# Reading an antibody interface with a helix-turn-helix protein

The starting design is an antibody Fv with no reliably predicted position on its target, a helix-turn-helix domain-containing protein from Bifidobacterium dentium. All structures and binding effects here are computed, so experiments might show something different.

Target: MEFLNKVPNRLITARELSAITGIAAGTLGNWRSTGRGPAFMKIGGGVFYDPSDVREFFLSVPKIRATWEGR

Starting design: VH: QVQLKQSGPGLVQPGGSLSITCTVSGFSLTDYGVHWVRQSPGKGLEWLGVIWGDGSTNYNTPFTSRLSINKDNSKSQVFFKMNSLQSNDTAIYYCARPRLKIAYNLAYWGQGTLVTVSA VL: DIQMTQSPVILSVSPGERVSFSCRASQSIELRLHWYQQRTNGSPRLLIKYASTLLSGIPSRFSGSGSGTDFTLSINSVESEDIADYYCQQTFDETSTFGAGTKLELK

Co-folded model of the target and the binder:
Amino acid sequence: MEFLNKVPNRLITARELSAITGIAAGTLGNWRSTGRGPAFMKIGGGVFYDPSDVREFFLSVPKIRATWEGR
Amino acid sequence: QVQLKQSGPGLVQPGGSLSITCTVSGFSLTDYGVHWVRQSPGKGLEWLGVIWGDGSTNYNTPFTSRLSINKDNSKSQVFFKMNSLQSNDTAIYYCARPRLKIAYNLAYWGQGTLVTVSA
Amino acid sequence: DIQMTQSPVILSVSPGERVSFSCRASQSIELRLHWYQQRTNGSPRLLIKYASTLLSGIPSRFSGSGSGTDFTLSINSVESEDIADYYCQQTFDETSTFGAGTKLELK
């Protein structure tokens, strides 16, 4: 994923992650609430992500090549 | 501590059915998918399928017509069933779980269940 | 399907030597390549995730490299406990294909 090269080597805010990935901030928030997104930290009332956790999360999602019906 | 324990070995006649129970501890079946992999002398390691936390399944294409994975979340048990076994289905069958909920790389493995299809 | 080809079939080395295992994908799988160790009568053990990241508790003599189609697992100084079969797995797509394995044995 090319956008992963744009992840800075520092803590990343939820806004920054939304900008880098194109994923809506609301979707990232829903993922935090359901435990389905990258690991995150709460620091002083803010939400932050470690770059390594972001990269691992996006690498864990397989790409779908084809949808097979009745096969 | 995450553990997956499988029911014991099976002997199946050609055309018969295989059933294996994987009993898990240290995590909730609603939180993690449980994957199934078999290992045979002829084909080595083969990924067979997964049952996700929400109960949906994904099966490897060659097995879609004869594989059924179900679970009971309250009993922490996953049920693997495969029909129409032939001699080339003789293998060790594993249940396994990844570290991350949606991943396919498998960090925790059951002890394996040897299944022999006798001619 | 994405085919994973491991070579060689058998590696025979002396203790303390460096050894390398090759895994090649039939198409680019990016970094979505994982390495497993399996000792005799044991279940597979995940050693390395995403080509180069060691799992917790794996000795630092193990390392992984590569991207795209060509991947390498290395042991920089083989110990007797490293005698095992080694498998690669792709997770680029949902078919989740494994290589056929490489057996490591000591001379």
């Amino acid at each position: 994923m090319e956008f992963l090269n744009k992840v800075p080597n520092r803590l990343i805010t939820a806004r920054e992650l939304s900008a880098i990935t194109g994923i809506a901030a609301g979707t990232l928030g829903n993922w935090r609430s359901t435990g389905r997104g990258p690991a995150f930290m709460k620091i002083g009332g803010g939400v932050f992500y470690d770059p390594s956790d972001v990269r691992e999360f996006f690498l864990s999602v397989p790409k779908i090549r084809a949808t097979w019906e009745g096969r | 501590q995450v553990q997956l324990k499988q029911s014991g070995p099976g002997l199946v006649q050609p055309g018969g059915s295989l059933s294996i129970t994987c009993t898990v501890s240290g995590f909730s079946l609603t939180d993690y998918g449980v994957h199934w992999v078999r290992q045979s002398p002829g084909k080595g390691l083969e990924w067979l399928g997964v049952i996700w936390g929400d109960g949906s399944t994904n099966y490897n294409t060659p097995f879609t017509s004869r594989l059924s994975i179900n679970k009971d979340n309250s009993k922490s048990q996953v049920f693997f069933k495969m029909n129409s076994l032939q001699s080339n289905d003789t293998a060790i069958y594993y249940c396994a779980r990844p570290r991350l909920k949606i991943a396919y790389n498998l960090a925790y493995w059951g002890q394996g269940t040897l299944v022999t299809v006798s001619a | 399907d994405i085919q994973m080809t491991q070579s060689p079939v058998i590696l025979s080395v002396s203790p303390g030597e460096r050894v390398s295992f090759s895994c090649r994908a039939s198409q680019s799988i990016e970094l979505r390549l994982h390495w497993y160790q399996q000792r005799t009568n044991g279940s597979p053990r995940l050693l390395i995730k995403y080509a180069s990241t060691l799992l917790s508790g794996i000795p630092s003599r193990f390392s992984g490299s590569g991207s795209g189609t060509d991947f390498t697992l290395s042991i920089n100084s083989v110990e007797s406990e490293d005698i095992a079969d080694y498998y690669c797995q792709q997770t680029f797509d949902e078919t989740s294909t494994f290589g056929a394995g490489t057996k490591l044995e000591l001379k």

H: and L: mark the antibody's heavy and light chains, and residues without a prefix belong to the target. Numbering runs sequentially along each chain.

## The binding loops and nearby framework

Problem 1. What follows from changing H:isoleucine 102 to tyrosine, L:glutamine 27 to valine, L:arginine 32 to histidine and L:glutamate 94 to arginine?

Solution. Computed binding goes down, so the starting design remains the current lead. The replacements span CDR-H3, CDR-L1 and CDR-L3, but neither design is placed well enough for contacts to explain why.

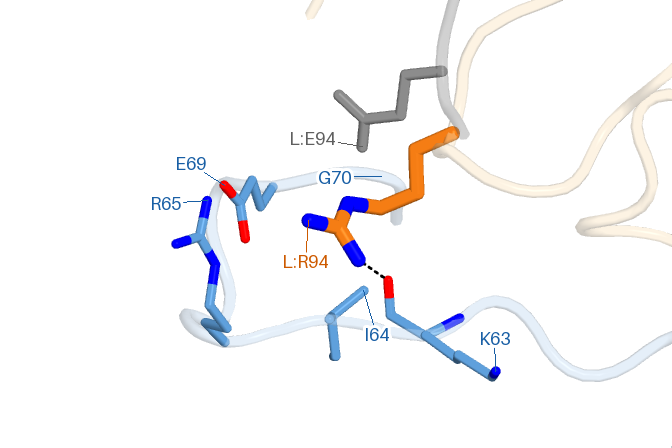
L:glutamate 94 to arginine near Lys63 and Glu69, with the old binder overlaid on the new pose (old side chain gray, new orange, target blue). Here and below, any dashes link polar atoms that lie close in one sampled model; a bond that most other predictions lack is treated as absent in the text.

Problem 2. What if H:leucine 100, H:isoleucine 102, L:phenylalanine 92 and L:glutamate 94 all change to tyrosine?

Solution. The set is predicted to be tolerated, without gain, and is not kept. Tyrosine can both pack and hydrogen-bond, yet adding it across CDR-H3 and CDR-L3 leaves the placement uncertain.

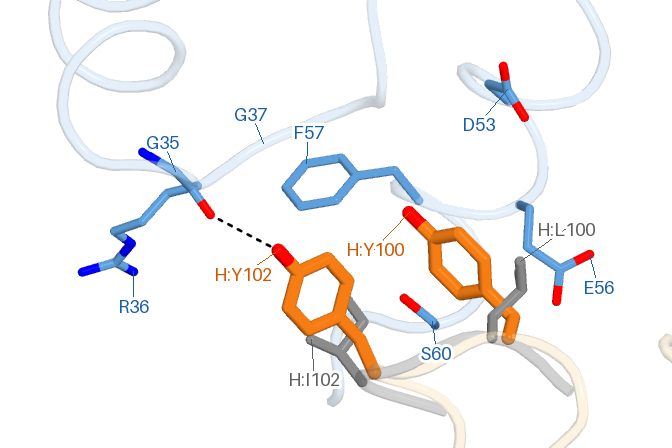
H:leucine 100 and H:isoleucine 102 to tyrosine, overlaid on the new pose near Glu56 and Phe57.

Problem 3. How does the design fare with L:lysine 49 to aspartate, L:tyrosine 50 to tryptophan, L:phenylalanine 92 to tryptophan and L:aspartate 93 to phenylalanine?

Solution. This step is predicted to be damaging. It reverses a framework charge and enlarges side chains in CDR-L2 and CDR-L3, but no dependable structure shows which matters.

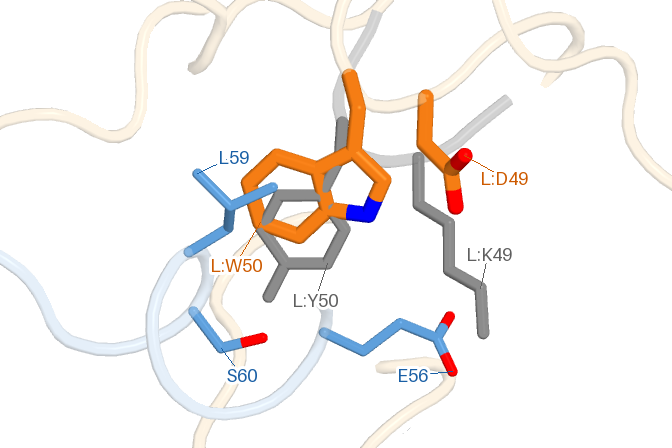
L:tyrosine 50 to tryptophan and L:lysine 49 to aspartate, beside Glu56, Leu59 and Ser60.

Problem 4. What comes of L:arginine 32 to glutamine with L:glutamate 94 to phenylalanine?

Solution. Computed binding drops, and the starting design stays. Two loop charges disappear, though their partners, if any, are unknown.

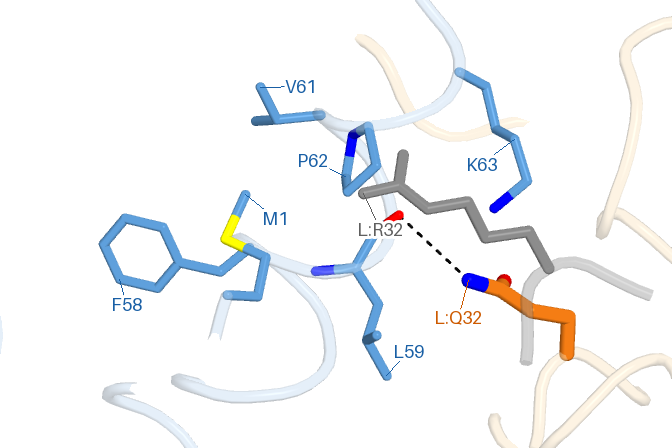
L:arginine 32 to glutamine, near Met1, Phe58 and Leu59.

Problem 5. What follows from H:leucine 100 to tyrosine, L:tyrosine 50 to tryptophan, L:phenylalanine 92 to glutamate and L:aspartate 93 to methionine?

Solution. Computed binding goes up, and all four replacements enter the current lead, which now has a defined pose. On a target helix, H:Tyr100 rests against Glu56, Phe57 and Ser60, while L:Trp50 hydrogen-bonds to Glu56 and covers it, Leu59 and Ser60. In the following loop, Lys63 forms a salt bridge and a backbone hydrogen bond with L:Glu92, and L:Met93 lies against Lys63 and Arg65.

Aromatics on the helix and an acid beside a lysine make chemical sense, but none earns sole credit. Both aromatic replacements also appear in earlier combinations that bring no gain.

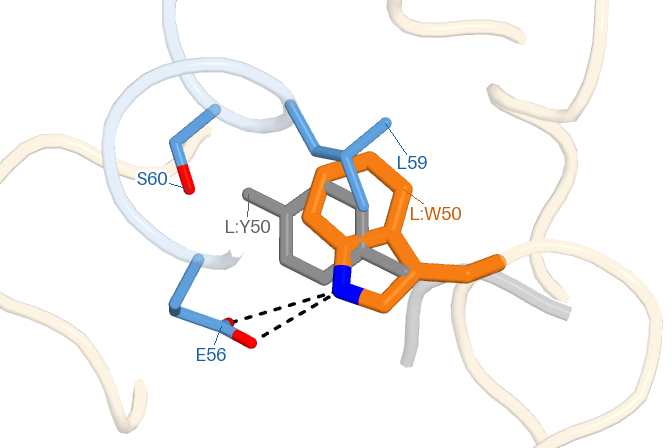
L:tyrosine 50 to tryptophan, beside Glu56, Leu59 and Ser60.

## Around the target's Lys63 loop

Problem 6. What is the effect of H:isoleucine 102 to valine, L:glutamate 30 to methionine, L:threonine 91 to valine and L:methionine 93 to tryptophan?

Solution. Computed binding falls sharply, and the pose becomes uncertain. In the current lead, H:Ile102 touches Phe57 and Ser60, while L:Glu30 grazes Met1 and L:Thr91 grazes Pro62. Disturbed helix packing could contribute, as could a bulky ring replacing flexible L:Met93.

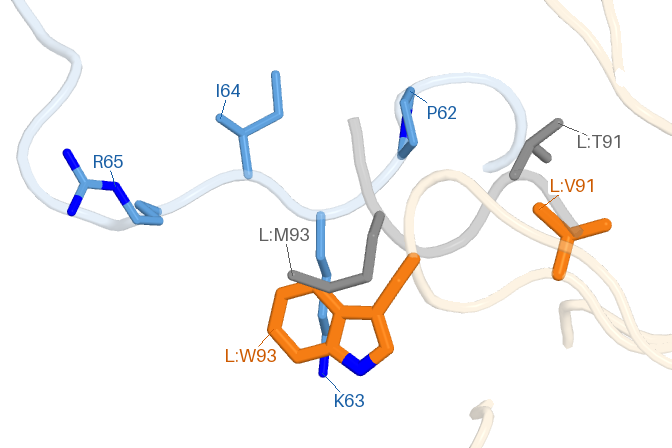
L:methionine 93 to tryptophan and L:threonine 91 to valine, along Pro62 to Arg65.

Problem 7. What about H:isoleucine 102 to glycine with L:glutamate 94 to valine?

Solution. The pair is predicted to be damaging and leaves no clear pose. Glycine removes the side chain that meets Phe57. L:Glu94 lies against Pro62 and Ile64 and bonds backbone to backbone with Lys63, an arrangement that short, branched valine may suit less well.

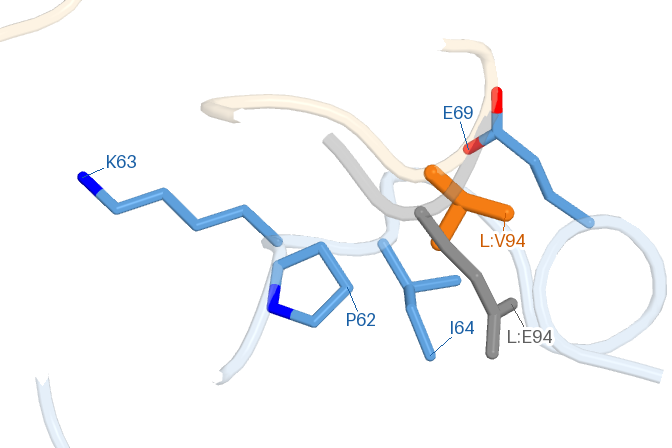
L:glutamate 94 to valine, near Pro62, Lys63, Ile64 and Glu69.

Problem 8. What happens with H:serine 56 to tyrosine and L:glutamate 92 to tyrosine?

Solution. Computed binding holds about level, and the current lead stays. Neither residue at H:56, in CDR-H2, makes lasting target contact. L:Tyr92 loses the salt bridge to Lys63 but retains the packing and backbone bond, suggesting that the charge is dispensable. L:Arg32 trades a hydrogen bond to the Leu59 backbone for one to Val61.

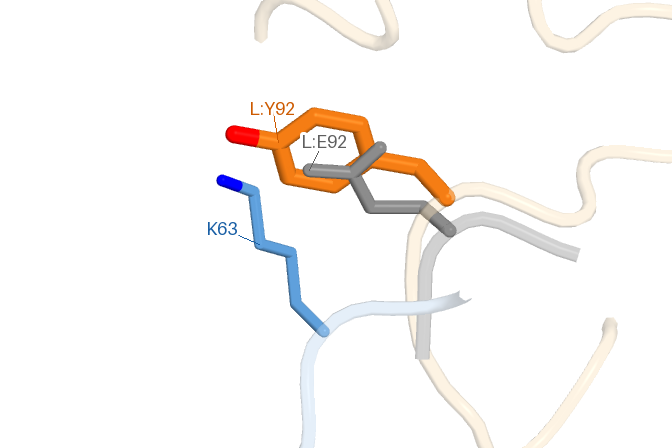
L:glutamate 92 to tyrosine, beside Lys63.

## Along the target helix

Problem 9. How do L:arginine 32 to glycine and L:tryptophan 50 to tyrosine affect the design?

Solution. Computed binding goes down, and the placement becomes unreliable. Glycine cannot reproduce the arginine's hydrogen bonds to the Phe58 and Leu59 backbone, and tyrosine offers the helix a smaller ring. Either loss may be responsible.

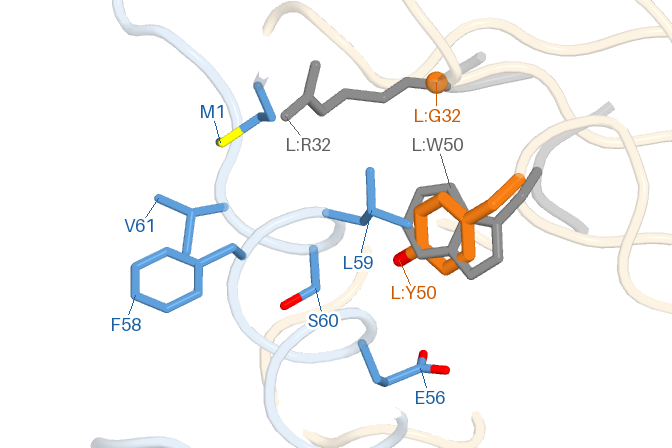
L:tryptophan 50 to tyrosine and L:arginine 32 to glycine, near Glu56, Phe58 and Leu59.

Problem 10. What if H:tyrosine 100 and H:lysine 101 both change to leucine?

Solution. The step is predicted to be damaging, with no settled pose. H:Lys101 only brushes Gly35, so losing the ring against Glu56, Phe57 and Ser60 seems the likelier cause, although it is not isolated.

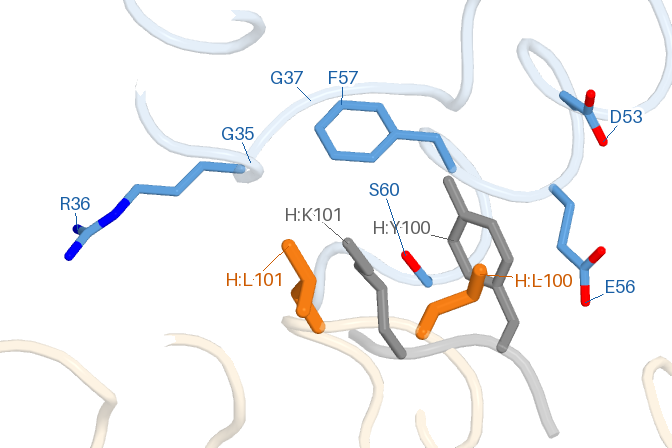
H:tyrosine 100 and H:lysine 101 to leucine, near Gly35, Glu56 and Phe57.

Problem 11. What results from H:isoleucine 102 to valine with L:arginine 32 to alanine?

Solution. Computed binding goes down steeply, and the pose is again unclear. Alanine cannot reach the helix backbone as arginine does, and valine trims the side chain facing Phe57. Weakening both holds together may explain the size of the fall.

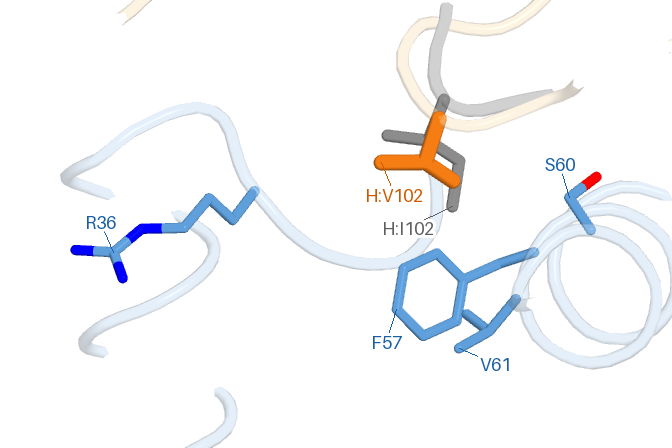
H:isoleucine 102 to valine, near Arg36, Phe57, Ser60 and Val61.

Problem 12. How does H:tyrosine 100 to arginine fare alongside L:tryptophan 50 to asparagine?

Solution. Together they are predicted to be damaging, so the design from step 5 stands. Both new side chains could in principle bond with Glu56, but no firm pose emerges. Polar groups alone apparently cannot substitute for the two rings.

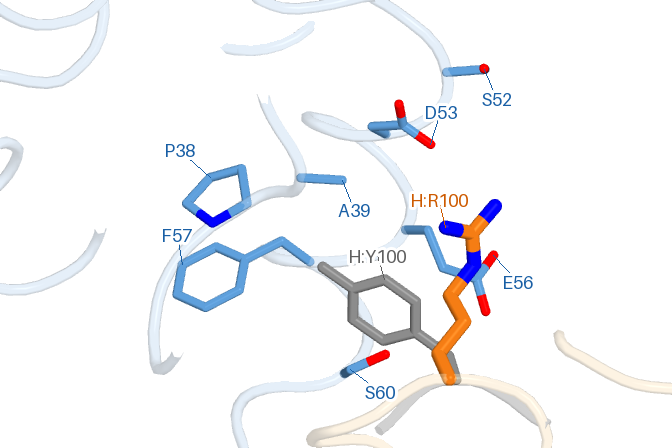
H:tyrosine 100 to arginine, overlaid on the earlier pose near Asp53, Glu56 and Phe57.

## CDR-L3 and CDR-H3

Problem 13. What does L:glutamate 94 to leucine do alone?

Solution. It is predicted to be advantageous and joins the current lead. Leucine keeps the Pro62 and Ile64 contacts and the Lys63 backbone bond, and also meets Glu69. L:Thr95 gains a hydrogen bond to Glu69, and H:Tyr59 pairs backbones with Gly70.

Leucine plausibly suits the nonpolar neighbours while removing repulsion from Glu69. Valine also removes the charge in step 7, but its different shape or the accompanying glycine may mask any benefit.

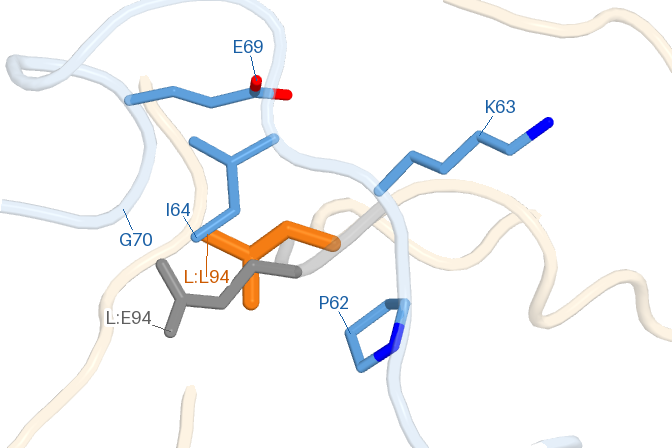
L:glutamate 94 to leucine, near Pro62, Ile64, Glu69 and Gly70.

Problem 14. What follows from H:arginine 99 to tyrosine with H:isoleucine 102 to asparagine?

Solution. Computed binding goes up greatly, and both are carried forward. H:Tyr99 leans on Glu56, whereas the arginine has no steady partner. H:Asn102 gives up Ser60 but still touches Phe57 and now hydrogen-bonds to its backbone.

Elsewhere, H:Asp54 gains a salt bridge to Arg36, and H:Tyr100 gains hydrogen bonds to Asp53 and the Ala39 backbone. Packing is lost between H:Tyr100 and Ser60, and between L:Arg32 and Leu59. CDR-H3 seems to settle into a better fit, for which either replacement, or both, may be responsible.

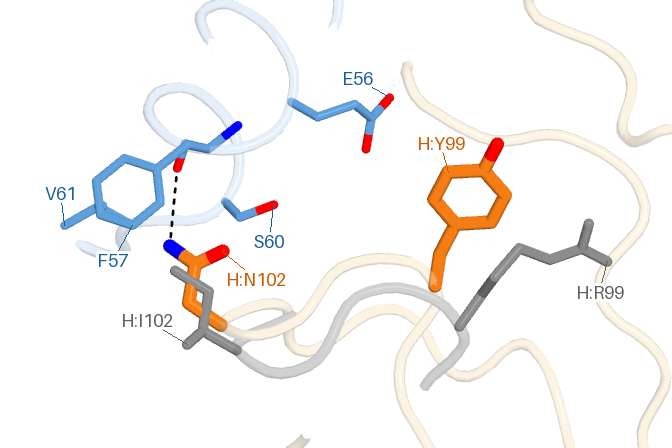
H:isoleucine 102 to asparagine and H:arginine 99 to tyrosine, beside Glu56 and Phe57.

Problem 15. What is the effect of H:tyrosine 100 to phenylalanine?

Solution. It is predicted to be severely damaging, so tyrosine stays. The ring still meets Glu56 and Phe57, but the hydrogen bonds to Ala39 and Asp53 vanish, along with the Asp53 packing. Since only the hydroxyl is removed, its bonds probably anchor this loop.

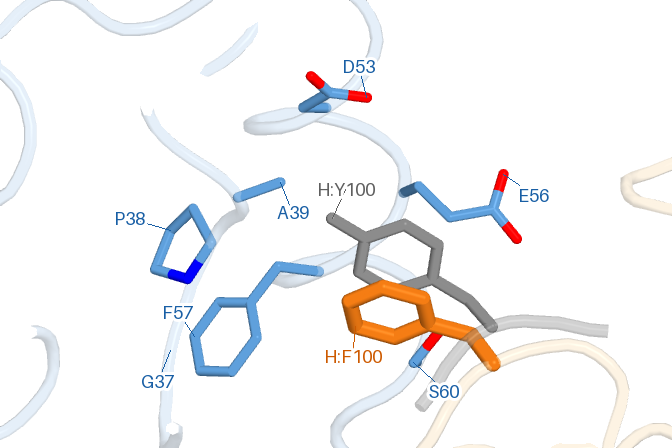
H:tyrosine 100 to phenylalanine, near Ala39, Asp53, Glu56 and Phe57.

## The whole interface

The best design comes from step 14, with a confidently modelled interface and computed binding far above the start.

Final design: VH: QVQLKQSGPGLVQPGGSLSITCTVSGFSLTDYGVHWVRQSPGKGLEWLGVIWGDGSTNYNTPFTSRLSINKDNSKSQVFFKMNSLQSNDTAIYYCARPYYKNAYNLAYWGQGTLVTVSA VL: DIQMTQSPVILSVSPGERVSFSCRASQSIELRLHWYQQRTNGSPRLLIKWASTLLSGIPSRFSGSGSGTDFTLSINSVESEDIADYYCQQTEMLTSTFGAGTKLELK

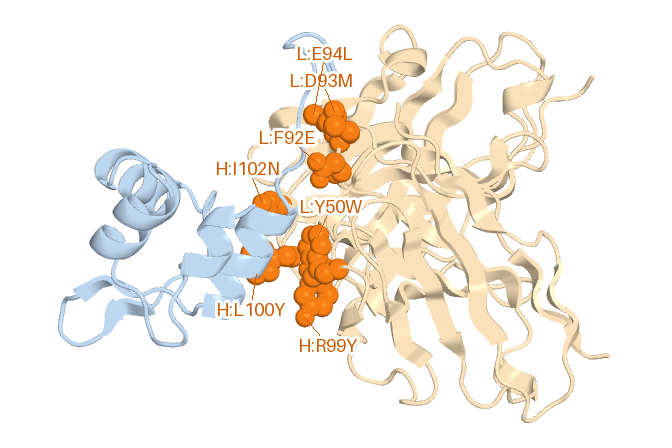
The final complex, with the target pale blue, the binder pale orange and side chains that differ from the start as orange spheres.

The predictions favor a binder that holds both the helix around Glu56 and the loop after it. On the helix, the clearest preference is tyrosine at H:100, supplying a ring and a hydroxyl. Tyrosine at H:99 with asparagine at H:102, and tryptophan at L:50, are favored within combinations. L:Arg32 bonds to the helix backbone, and L:Lys49 pairs with Glu56.

Along the loop, the predictions favor leucine at L:94 against Pro62 and Ile64, with L:92 and L:94 bonding to the Lys63 backbone. L:92 accepts glutamate or tyrosine, and flexible methionine fits at L:93.

Above all, they argue against losing the H:100 hydroxyl. Less directly, because the evidence comes from combined replacements, they discourage valine or glycine at H:102, replacing L:Arg32, and removing the aromatic cover from the helix.